Researcher: The target is ATP-dependent DNA ligase from Pseudonocardiaceae, possibly one domain of it. Target sequence: MGIEGCLIKRLDQPYRVGRNGDWIKVRHTVVVDAVVIGATGSPSTPVELLLARPDATGELRRIGLSQPLSPALRAQAGPHLALTGEPPVRVSTGQFGRGETEYKPVHPTLVVEVEVEGSVHAFTNRLRPTVHRLRSDLTLADLYPAP
The binder is a 71-residue minibinder. Starting sequence: GPRERVVRFLAFMLERFRRRRRREGRRYRISPKQFRQLERMERYLRGQPDLSEYERRVLREAERELREFAQ

Predicted complex (target, then binder):
């Protein structure tokens, strides 16, 4: 949710601390559900997940490559992944191709809860989503708007 | 497992597509990306052992839709 009509679990905003120039960066994040469409590393113990959500037309659009998963999440996610058999896909993790990696495409079957930046401001566009947990209770269909 | 989820999503996409076609008529076309996604899921499921009758029905429907869009 959140401001857009689903429950966003409120993440406490960082506070400014001290008058001596020690600033905590203020972040506005939202928690959403996303489907996994790719993985880096071994499919059985993925390191990172390529995330997507349906847009208004129903087309899956990439959100981005997640931060590396915790060891527990790597173990939990692997059994849910099924490679499509397509060749690995390059994805940029930095500007002008200076940070590139490859992901292996997977069928869009695993739904995860992710924390993403809610702001559209350019400075934080490079923050990679953080995967919080698997949403075994959801299917991709649940990410589509009601008919 | 991934097999059951693929079946559910394939069925969901086929029904969603049928609803759109009823509303918008024969001019409605799925995107090439959606077509490839449907094709990949159909191929995956077809490759699985011991398909149930329900899974076979979903596959037949998917094949029909894929042929119609390929034309």
């Amino acid at each position: 949710m959140g401001i857009e009509g689903c429950l966003i679990k409120r993440l406490d905003q960082p506070y400014r601390v001290g008058r001596n120039g020690d600033w905590i960066k203020v972040r506005h994040t939202v928690v959403v559900d996303a489907v996994v469409i790719g993985a880096t590393g071994s499919p059985s113990t993925p390191v990172e997940l390529l995330l997507a959500r349906p847009d208004a037309t129903g087309e899956l659009r990439r959100i981005g490559l997640s931060q590396p998963l915790s060891p527990a999440l790597r173990a939990q996610a692997g059994p849910h992944l099924a490679l499509t058999g397509e060749p690995p896909v390059r994805v940029s993790t930095g500007q002008f191709g200076r940070g590139e990696t490859e992901y292996k495409p997977v069928h869009p079957t695993l739904v995860v809860e992710v924390e993403v930046e809610g702001s559209v401001h350019a400075f934080t566009n490079r923050l990679r989503p953080t995967v919080h947990r698997l949403r075994s209770d959801l299917t991709l269909a649940d990410l589509y708007p009601a008919p | 497992g991934p097999r059951e989820r693929v079946v559910r999503f394939l069925a969901f996409m086929l029904e969603r597509f049928r609803r759109r076609r009823r509303r918008e008529g024969r001019r409605y076309r799925i995107s090439p990306k959606q077509f490839r996604q449907l094709e990949r899921m159909e191929r995956y499921l077809r490759g699985q052992p011991d398909l149930s009758e329900y899974e076979r029905r979903v596959l037949r429907e998917a094949e029909r839709e894929l042929r119609e869009f390929a034309q």

Modeller: Every effect I report rests on how a structure prediction model rates the interface; the poses are computed too, and nothing here has been measured.

Researcher: The first trial is R40→Y, on the binder's second helix. Is the predicted binding to the target higher or lower after it?

Modeller: Lower, by prediction. In the parent sequence, R40 lies against the target's T84 and E86 and forms a salt bridge with E86. With Y40 the model no longer settles on a reliable pose. Tyrosine has no positive charge to offer E86, which probably accounts for the loss. The parent sequence stays as it was.

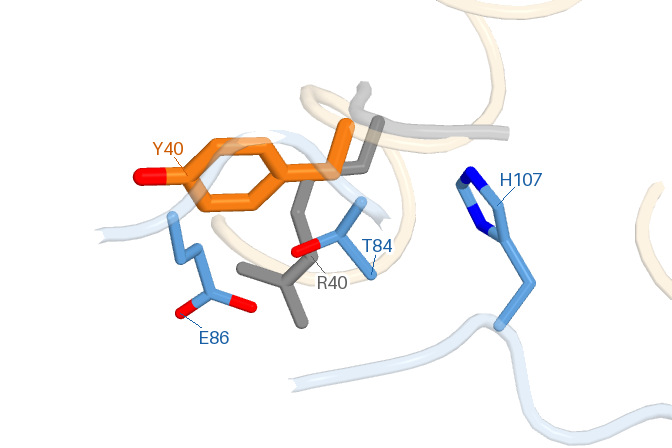
Close-up of R40→Y, with the old side chain in gray, the new one in orange and the target's T84, E86 and H107 in blue. In every panel, a dashed line is a polar contact in that particular model; the text counts only contacts that most of the models share.

Researcher: Next, F9→E/Q37→M, one change on the first helix and one on the second. Keep, cut, or indifferent?

Modeller: Cut; predicted binding worsens sharply. F9 sits against the target's P108, L140 and Y144, and Q37 against P108. Neither replacement is placed with confidence. An acidic side chain is a poor stand-in for an aromatic ring in that largely greasy setting, though the trial can't say which change does the harm. Neither is carried forward.

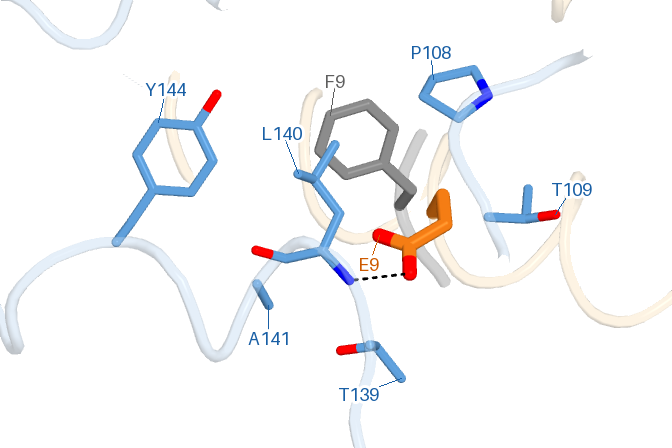
Close-up of F9→E beside the target's P108, T109, T139, L140, A141 and Y144.

Researcher: Now R5→D on the first helix. R5 touches the target's T109, and its side chain hydrogen-bonds to the backbone of T109, S136 and L138. What does the change do to the binder's affinity for the target?

Modeller: Raises it, according to the model. That is surprising on contacts alone: D5 keeps only the touch on T109. Elsewhere, Q34 gains a hydrogen bond to the backbone of the target's G58 and M41 reaches P108, while V6 loses H107, F9 loses P108 and R40 loses T84. That mixed exchange doesn't clearly explain the gain. D5 joins the parent sequence.

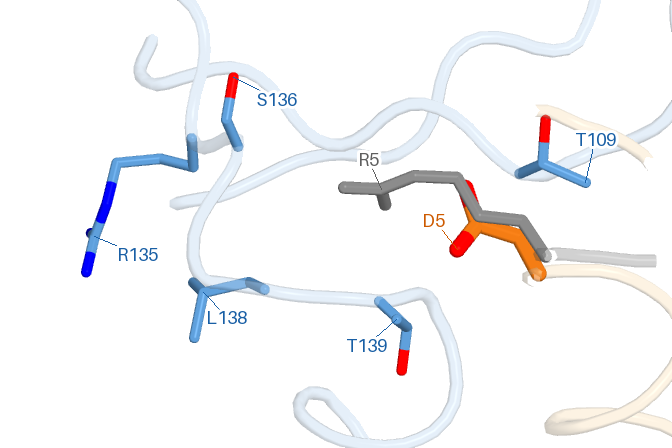
Close-up of R5→D near the target's T109, R135, S136, L138 and T139.

Researcher: With D5 in place, R16→Y, further along the first helix. R16 only grazes the target's Y144 and P145. Describe the predicted consequence.

Modeller: Decline, and a large one. Y16 does find contacts, on the target's G58 and P147, but the whole pose shifts. K33 gives up its hydrogen bond to the backbone of L60, and M41 leaves P108. The new aromatic contacts probably don't repay what is lost elsewhere. R16 stays.

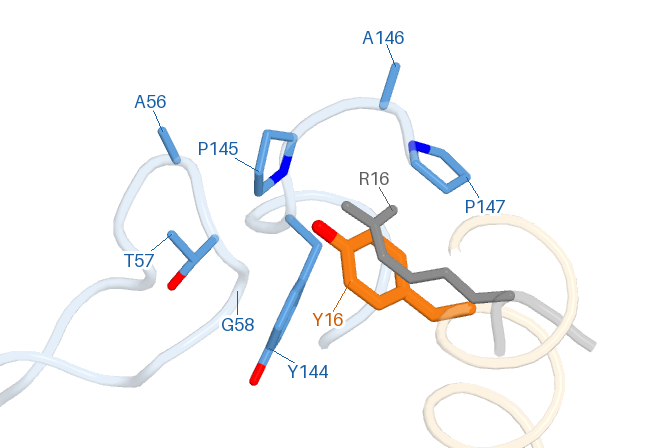
Close-up of R16→Y with the target's A56, T57, G58, Y144, P145, A146 and P147.

Researcher: Then F9→E/R40→D. F9 now rests on the target's L140 and Y144, and R40 still pairs with E86. Higher or lower?

Modeller: Much lower, in the model's estimate, and neither new side chain has a dependable position. D40 would set a negative charge facing the target's E86, where a positive one had been, and E9 again replaces a ring with a charge. Both could hurt, and the trial doesn't separate them. The parent sequence is unchanged.

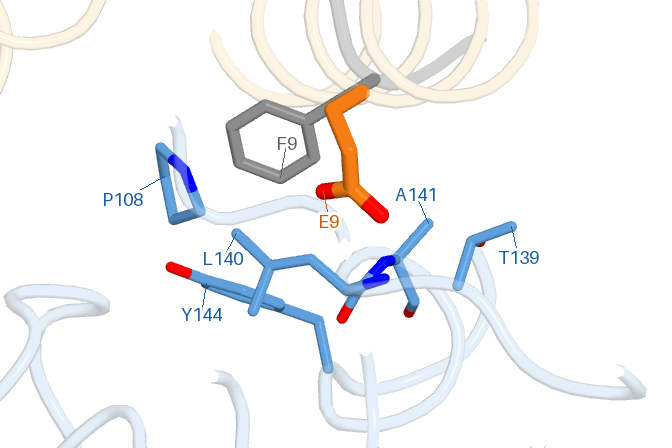
Close-up of F9→E, laid onto the earlier design's pose, with the target's P108, T139, L140, A141 and Y144.

Researcher: F12→K, on the first helix. F12 packs against the target's A141 and Y144. Keep, cut, or indifferent?

Modeller: Cut; binding is expected to weaken. K12 does gain something, a salt bridge with the target's D142. D5 also picks up a hydrogen bond to H80, and R8 one to the backbone of S136. Against that, F9 loses Y144, S31 loses its hydrogen bond to E59, and K33 loses the one to L60. The likely reading is that one new charge pair doesn't cover those losses. F12 stays.

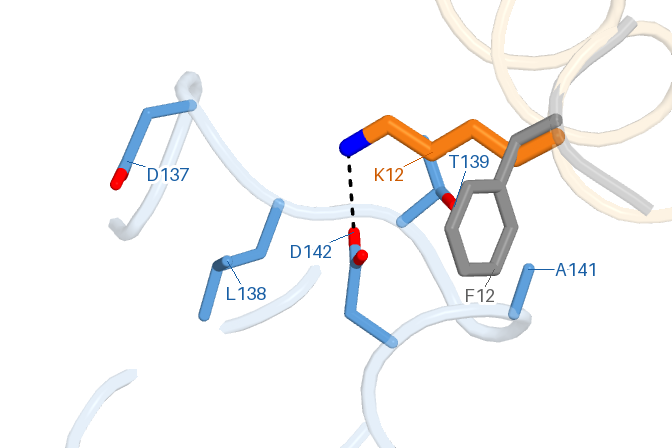
Close-up of F12→K, the old binder laid onto the new pose, with the target's D137, L138, T139, A141 and D142.

Researcher: P2→L/F9→M. P2, at the start of the first helix, touches the target's H80 and A82; F9 is still on L140 and Y144. What happens to affinity?

Modeller: The prediction lowers it severely, with no trustworthy placement for either residue. Both replacements are greasy, so loss of hydrophobic character isn't the obvious culprit. Methionine does lack phenylalanine's ring, and leucine lacks proline's rigidity, but the trial can't apportion blame. Both changes are dropped.

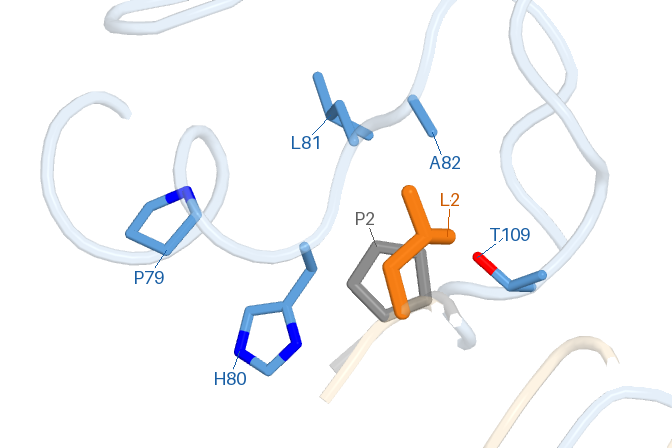
Close-up of P2→L, laid onto the earlier design's pose, with the target's P79, H80, L81, A82 and T109.

Researcher: V6→L, a slightly larger greasy residue on the first helix, where V6 just brushes the target's T109. One word?

Modeller: Decline, as modelled. Locally it looks like a gain, since L6 reaches both H107 and T109. The only loss listed is Q37's contact with P108, on the other helix. The contacts don't really explain the result. V6 remains.

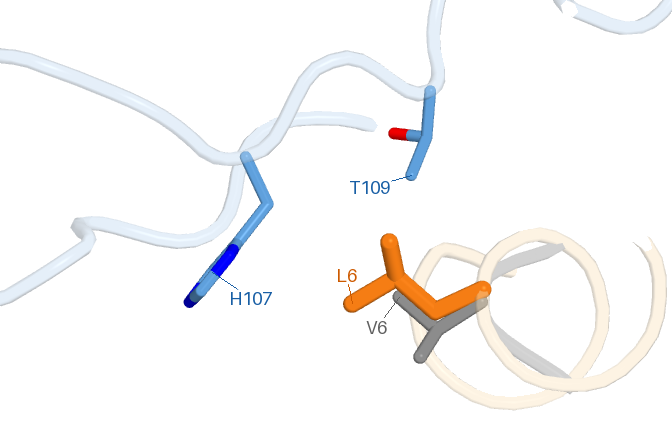
Close-up of V6→L beside the target's H107 and T109.

Researcher: R8→K/R16→M, both on the first helix. R8 lies against the target's T139, and R16 grazes Y144 and P145. Higher or lower?

Modeller: Far lower, by prediction, and the pose is no longer reliable. R8→K keeps the positive charge while R16→M removes one, so the second is the larger chemical step. That doesn't prove it is the cause, because the two were only tried together. The parent sequence holds.

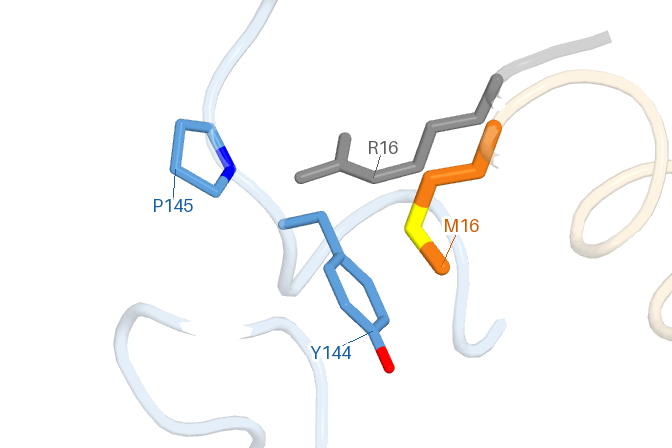
Close-up of R16→M with the target's Y144 and P145.

Researcher: F9→E by itself, with F9 against the target's L140 and Y144. Keep, cut, or indifferent?

Modeller: Cut; the model expects much weaker binding. This trial isolates the change: in this parent sequence, E9 alone is enough to lose a confident pose. Swapping a greasy ring for a charge beside L140 and Y144 is the probable reason. F9 stays.

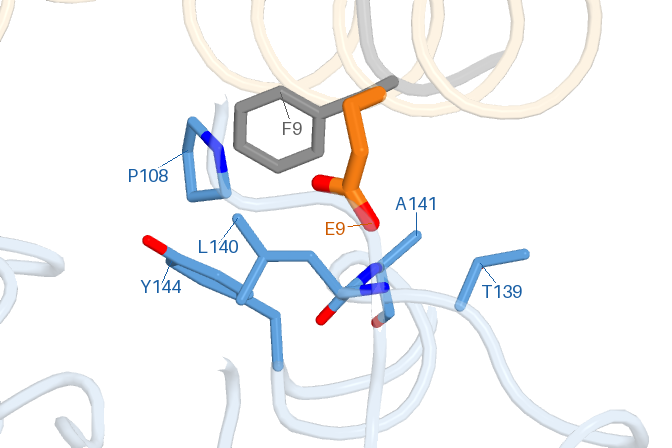
Close-up of F9→E alone, laid onto the earlier design's pose, with the target's P108, T139, L140, A141 and Y144.

Researcher: F9→H/Q34→D. Q34, on the second helix, hydrogen-bonds through its side chain to the backbone of the target's G58. What does the pair do to affinity?

Modeller: Lowers it a great deal, on the model's reckoning. H9 keeps a ring but a more polar one, and D34 is shorter than glutamine and negatively charged. Either could disturb its site, and neither is placed confidently, so the blame stays shared. Neither is kept.

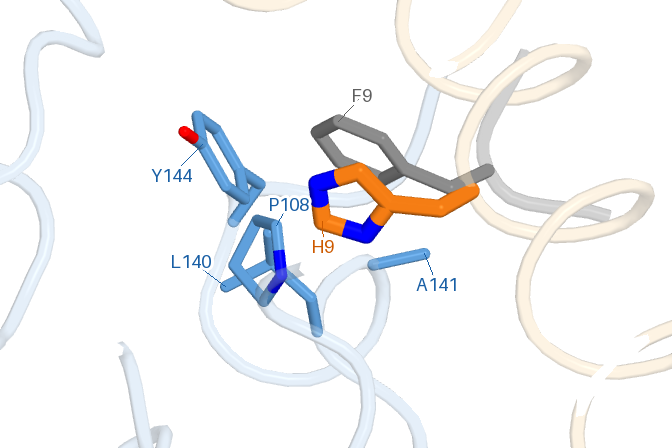
Close-up of F9→H, laid onto the earlier design's pose, with the target's P108, L140, A141 and Y144.

Researcher: R19→W/Q34→N. R19, late in the first helix, packs against the target's P147, and Q34 holds G58. One word?

Modeller: Decline, predicted to be large. Asparagine has the same amide group as glutamine on a shorter side chain, so it may not reach G58. Tryptophan gives up arginine's charge near P147. With no confident pose for either, the trial can't rank them. R19 and Q34 stay.

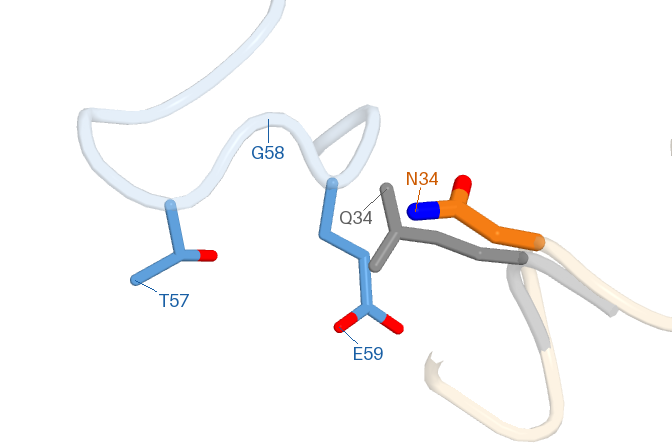
Close-up of Q34→N near the target's T57, G58 and E59.

Researcher: F12→K/Q37→M. F12 sits on the target's A141 and Y144, and Q37 on L60 and P108. Higher or lower?

Modeller: Much higher, in the prediction. K12 touches A141 and forms a salt bridge with D142, while M37 packs on P108 and L140. P2 gains L81, D5 a hydrogen bond to H80, and R8 one to the backbone of S136. F9 loses Y144, R19 loses P147 and Q34 loses G58. K12 alone was predicted worse in this same parent sequence, so M37 matters to the gain, plausibly because its greasy side chain suits P108 and L140. Both changes are carried forward.

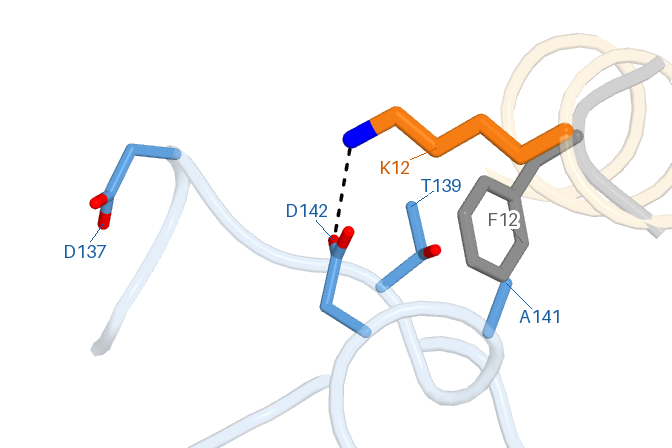
Close-up of F12→K, the old binder laid onto the new pose, with the target's D137, T139, A141 and D142.

Researcher: R40→A/F69→A in the updated parent sequence. R40 still bridges to the target's E86; F69, on the third helix, has no steady target contact. Keep, cut, or indifferent?

Modeller: Cut; predicted binding worsens. A40 has neither charge nor length, so the salt bridge goes and only a faint touch on H107 remains. P2 also loses L81. The missing charge is the likelier cause, since F69 wasn't contacting the target, but F69→A was never tried separately. Both are rejected.

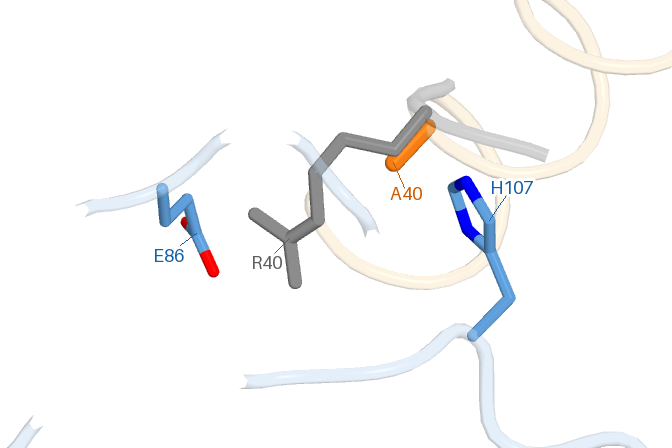
Close-up of R40→A with the target's E86 and H107.

Researcher: F9→E/R16→Y, with K12 and M37 present. F9 packs on the target's T139, L140 and A141. R16 packs on P147 and hydrogen-bonds to the backbone of P145. What does the pair do to affinity?

Modeller: Raises it, the model predicts. E9 packs on T109, T139 and L140, and its side chain hydrogen-bonds to the backbone of L140 and A141. Y16 covers Y144 and P147 while keeping the bond to P145. K12 trades its D142 salt bridge for a contact with T139, and R8 drops its bond to S136. Each change did badly alone in an earlier parent sequence, so the surroundings, or the pairing, must matter; which one isn't settled. Both are carried forward.

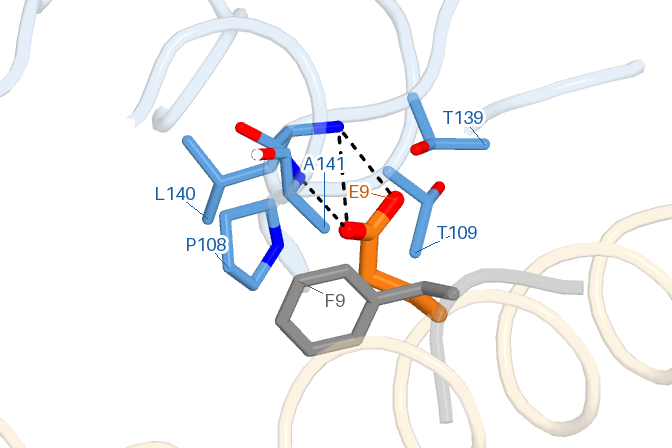
Close-up of F9→E with the target's P108, T109, T139, L140 and A141.

Researcher: P2→I. P2 now rests on the target's P79, L81 and A82. One word?

Modeller: Decline, and a large one by prediction. I2 is greasy too, yet the confident pose disappears. Proline's rigidity at the start of the helix may be what counts, though the contacts can't confirm it. P2 stays.

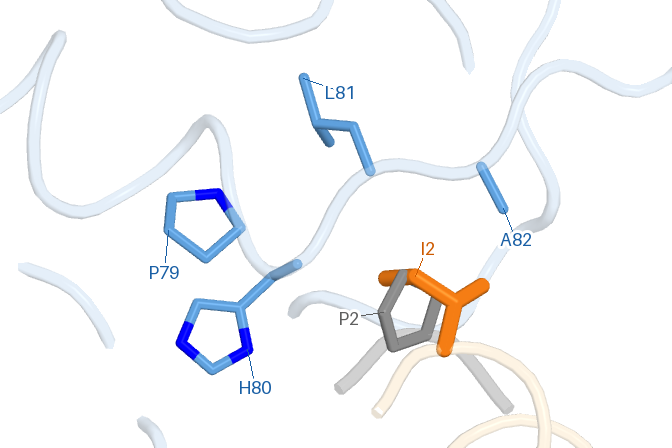
Close-up of P2→I with the target's P79, H80, L81 and A82.

Researcher: So which sequence is the overall best?

Modeller: The one from the F9→E/R16→Y trial. It differs from the start by R5→D, F9→E, F12→K, R16→Y and Q37→M, and is predicted to bind far better. Final sequence: GPREDVVRELAKMLEYFRRRRRREGRRYRISPKQFRMLERMERYLRGQPDLSEYERRVLREAERELREFAQ

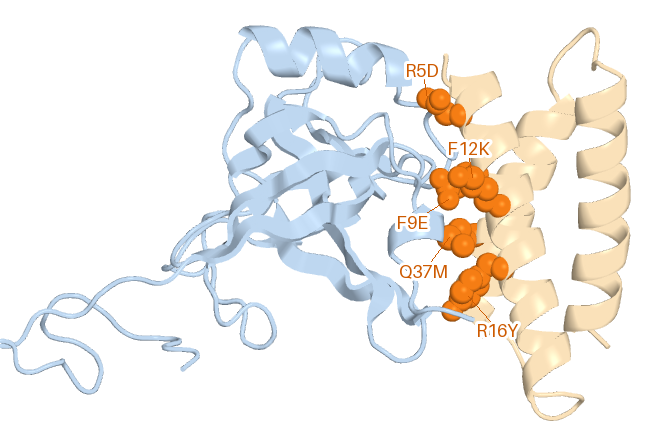
The whole final complex, with the target in pale blue, the binder in pale orange and the changed side chains as orange spheres.

Researcher: What does this target want from a binder?

Modeller: The predictions favor a first helix that lies along the target's 139–147 stretch, with a second helix covering G58 to L60, E86 and P108.

At position 40, keep arginine: it pairs with the target's E86, and every trial replacing it fared worse, though only tyrosine was tested alone. At position 2, keep proline; isoleucine failed alone and leucine failed in a pair. At position 5, aspartate is favored over arginine, for reasons the contacts leave open. At position 6, valine is favored over leucine.

Position 37 favors a greasy methionine against P108 and L140 when K12 is present; with E9 in the starting sequence it didn't help. Lysine at 12 likewise looks useful only with M37. Glutamate at 9 and tyrosine at 16 are favored together in that later setting, and each was harmful alone before it. Keep glutamine at 34 and arginine at 19, more tentatively, since their replacements were only tried in pairs.

Avoid removing the positive charge facing E86, and avoid judging a change by its own contacts alone. A change rejected in one parent sequence may deserve another trial once its neighbours differ.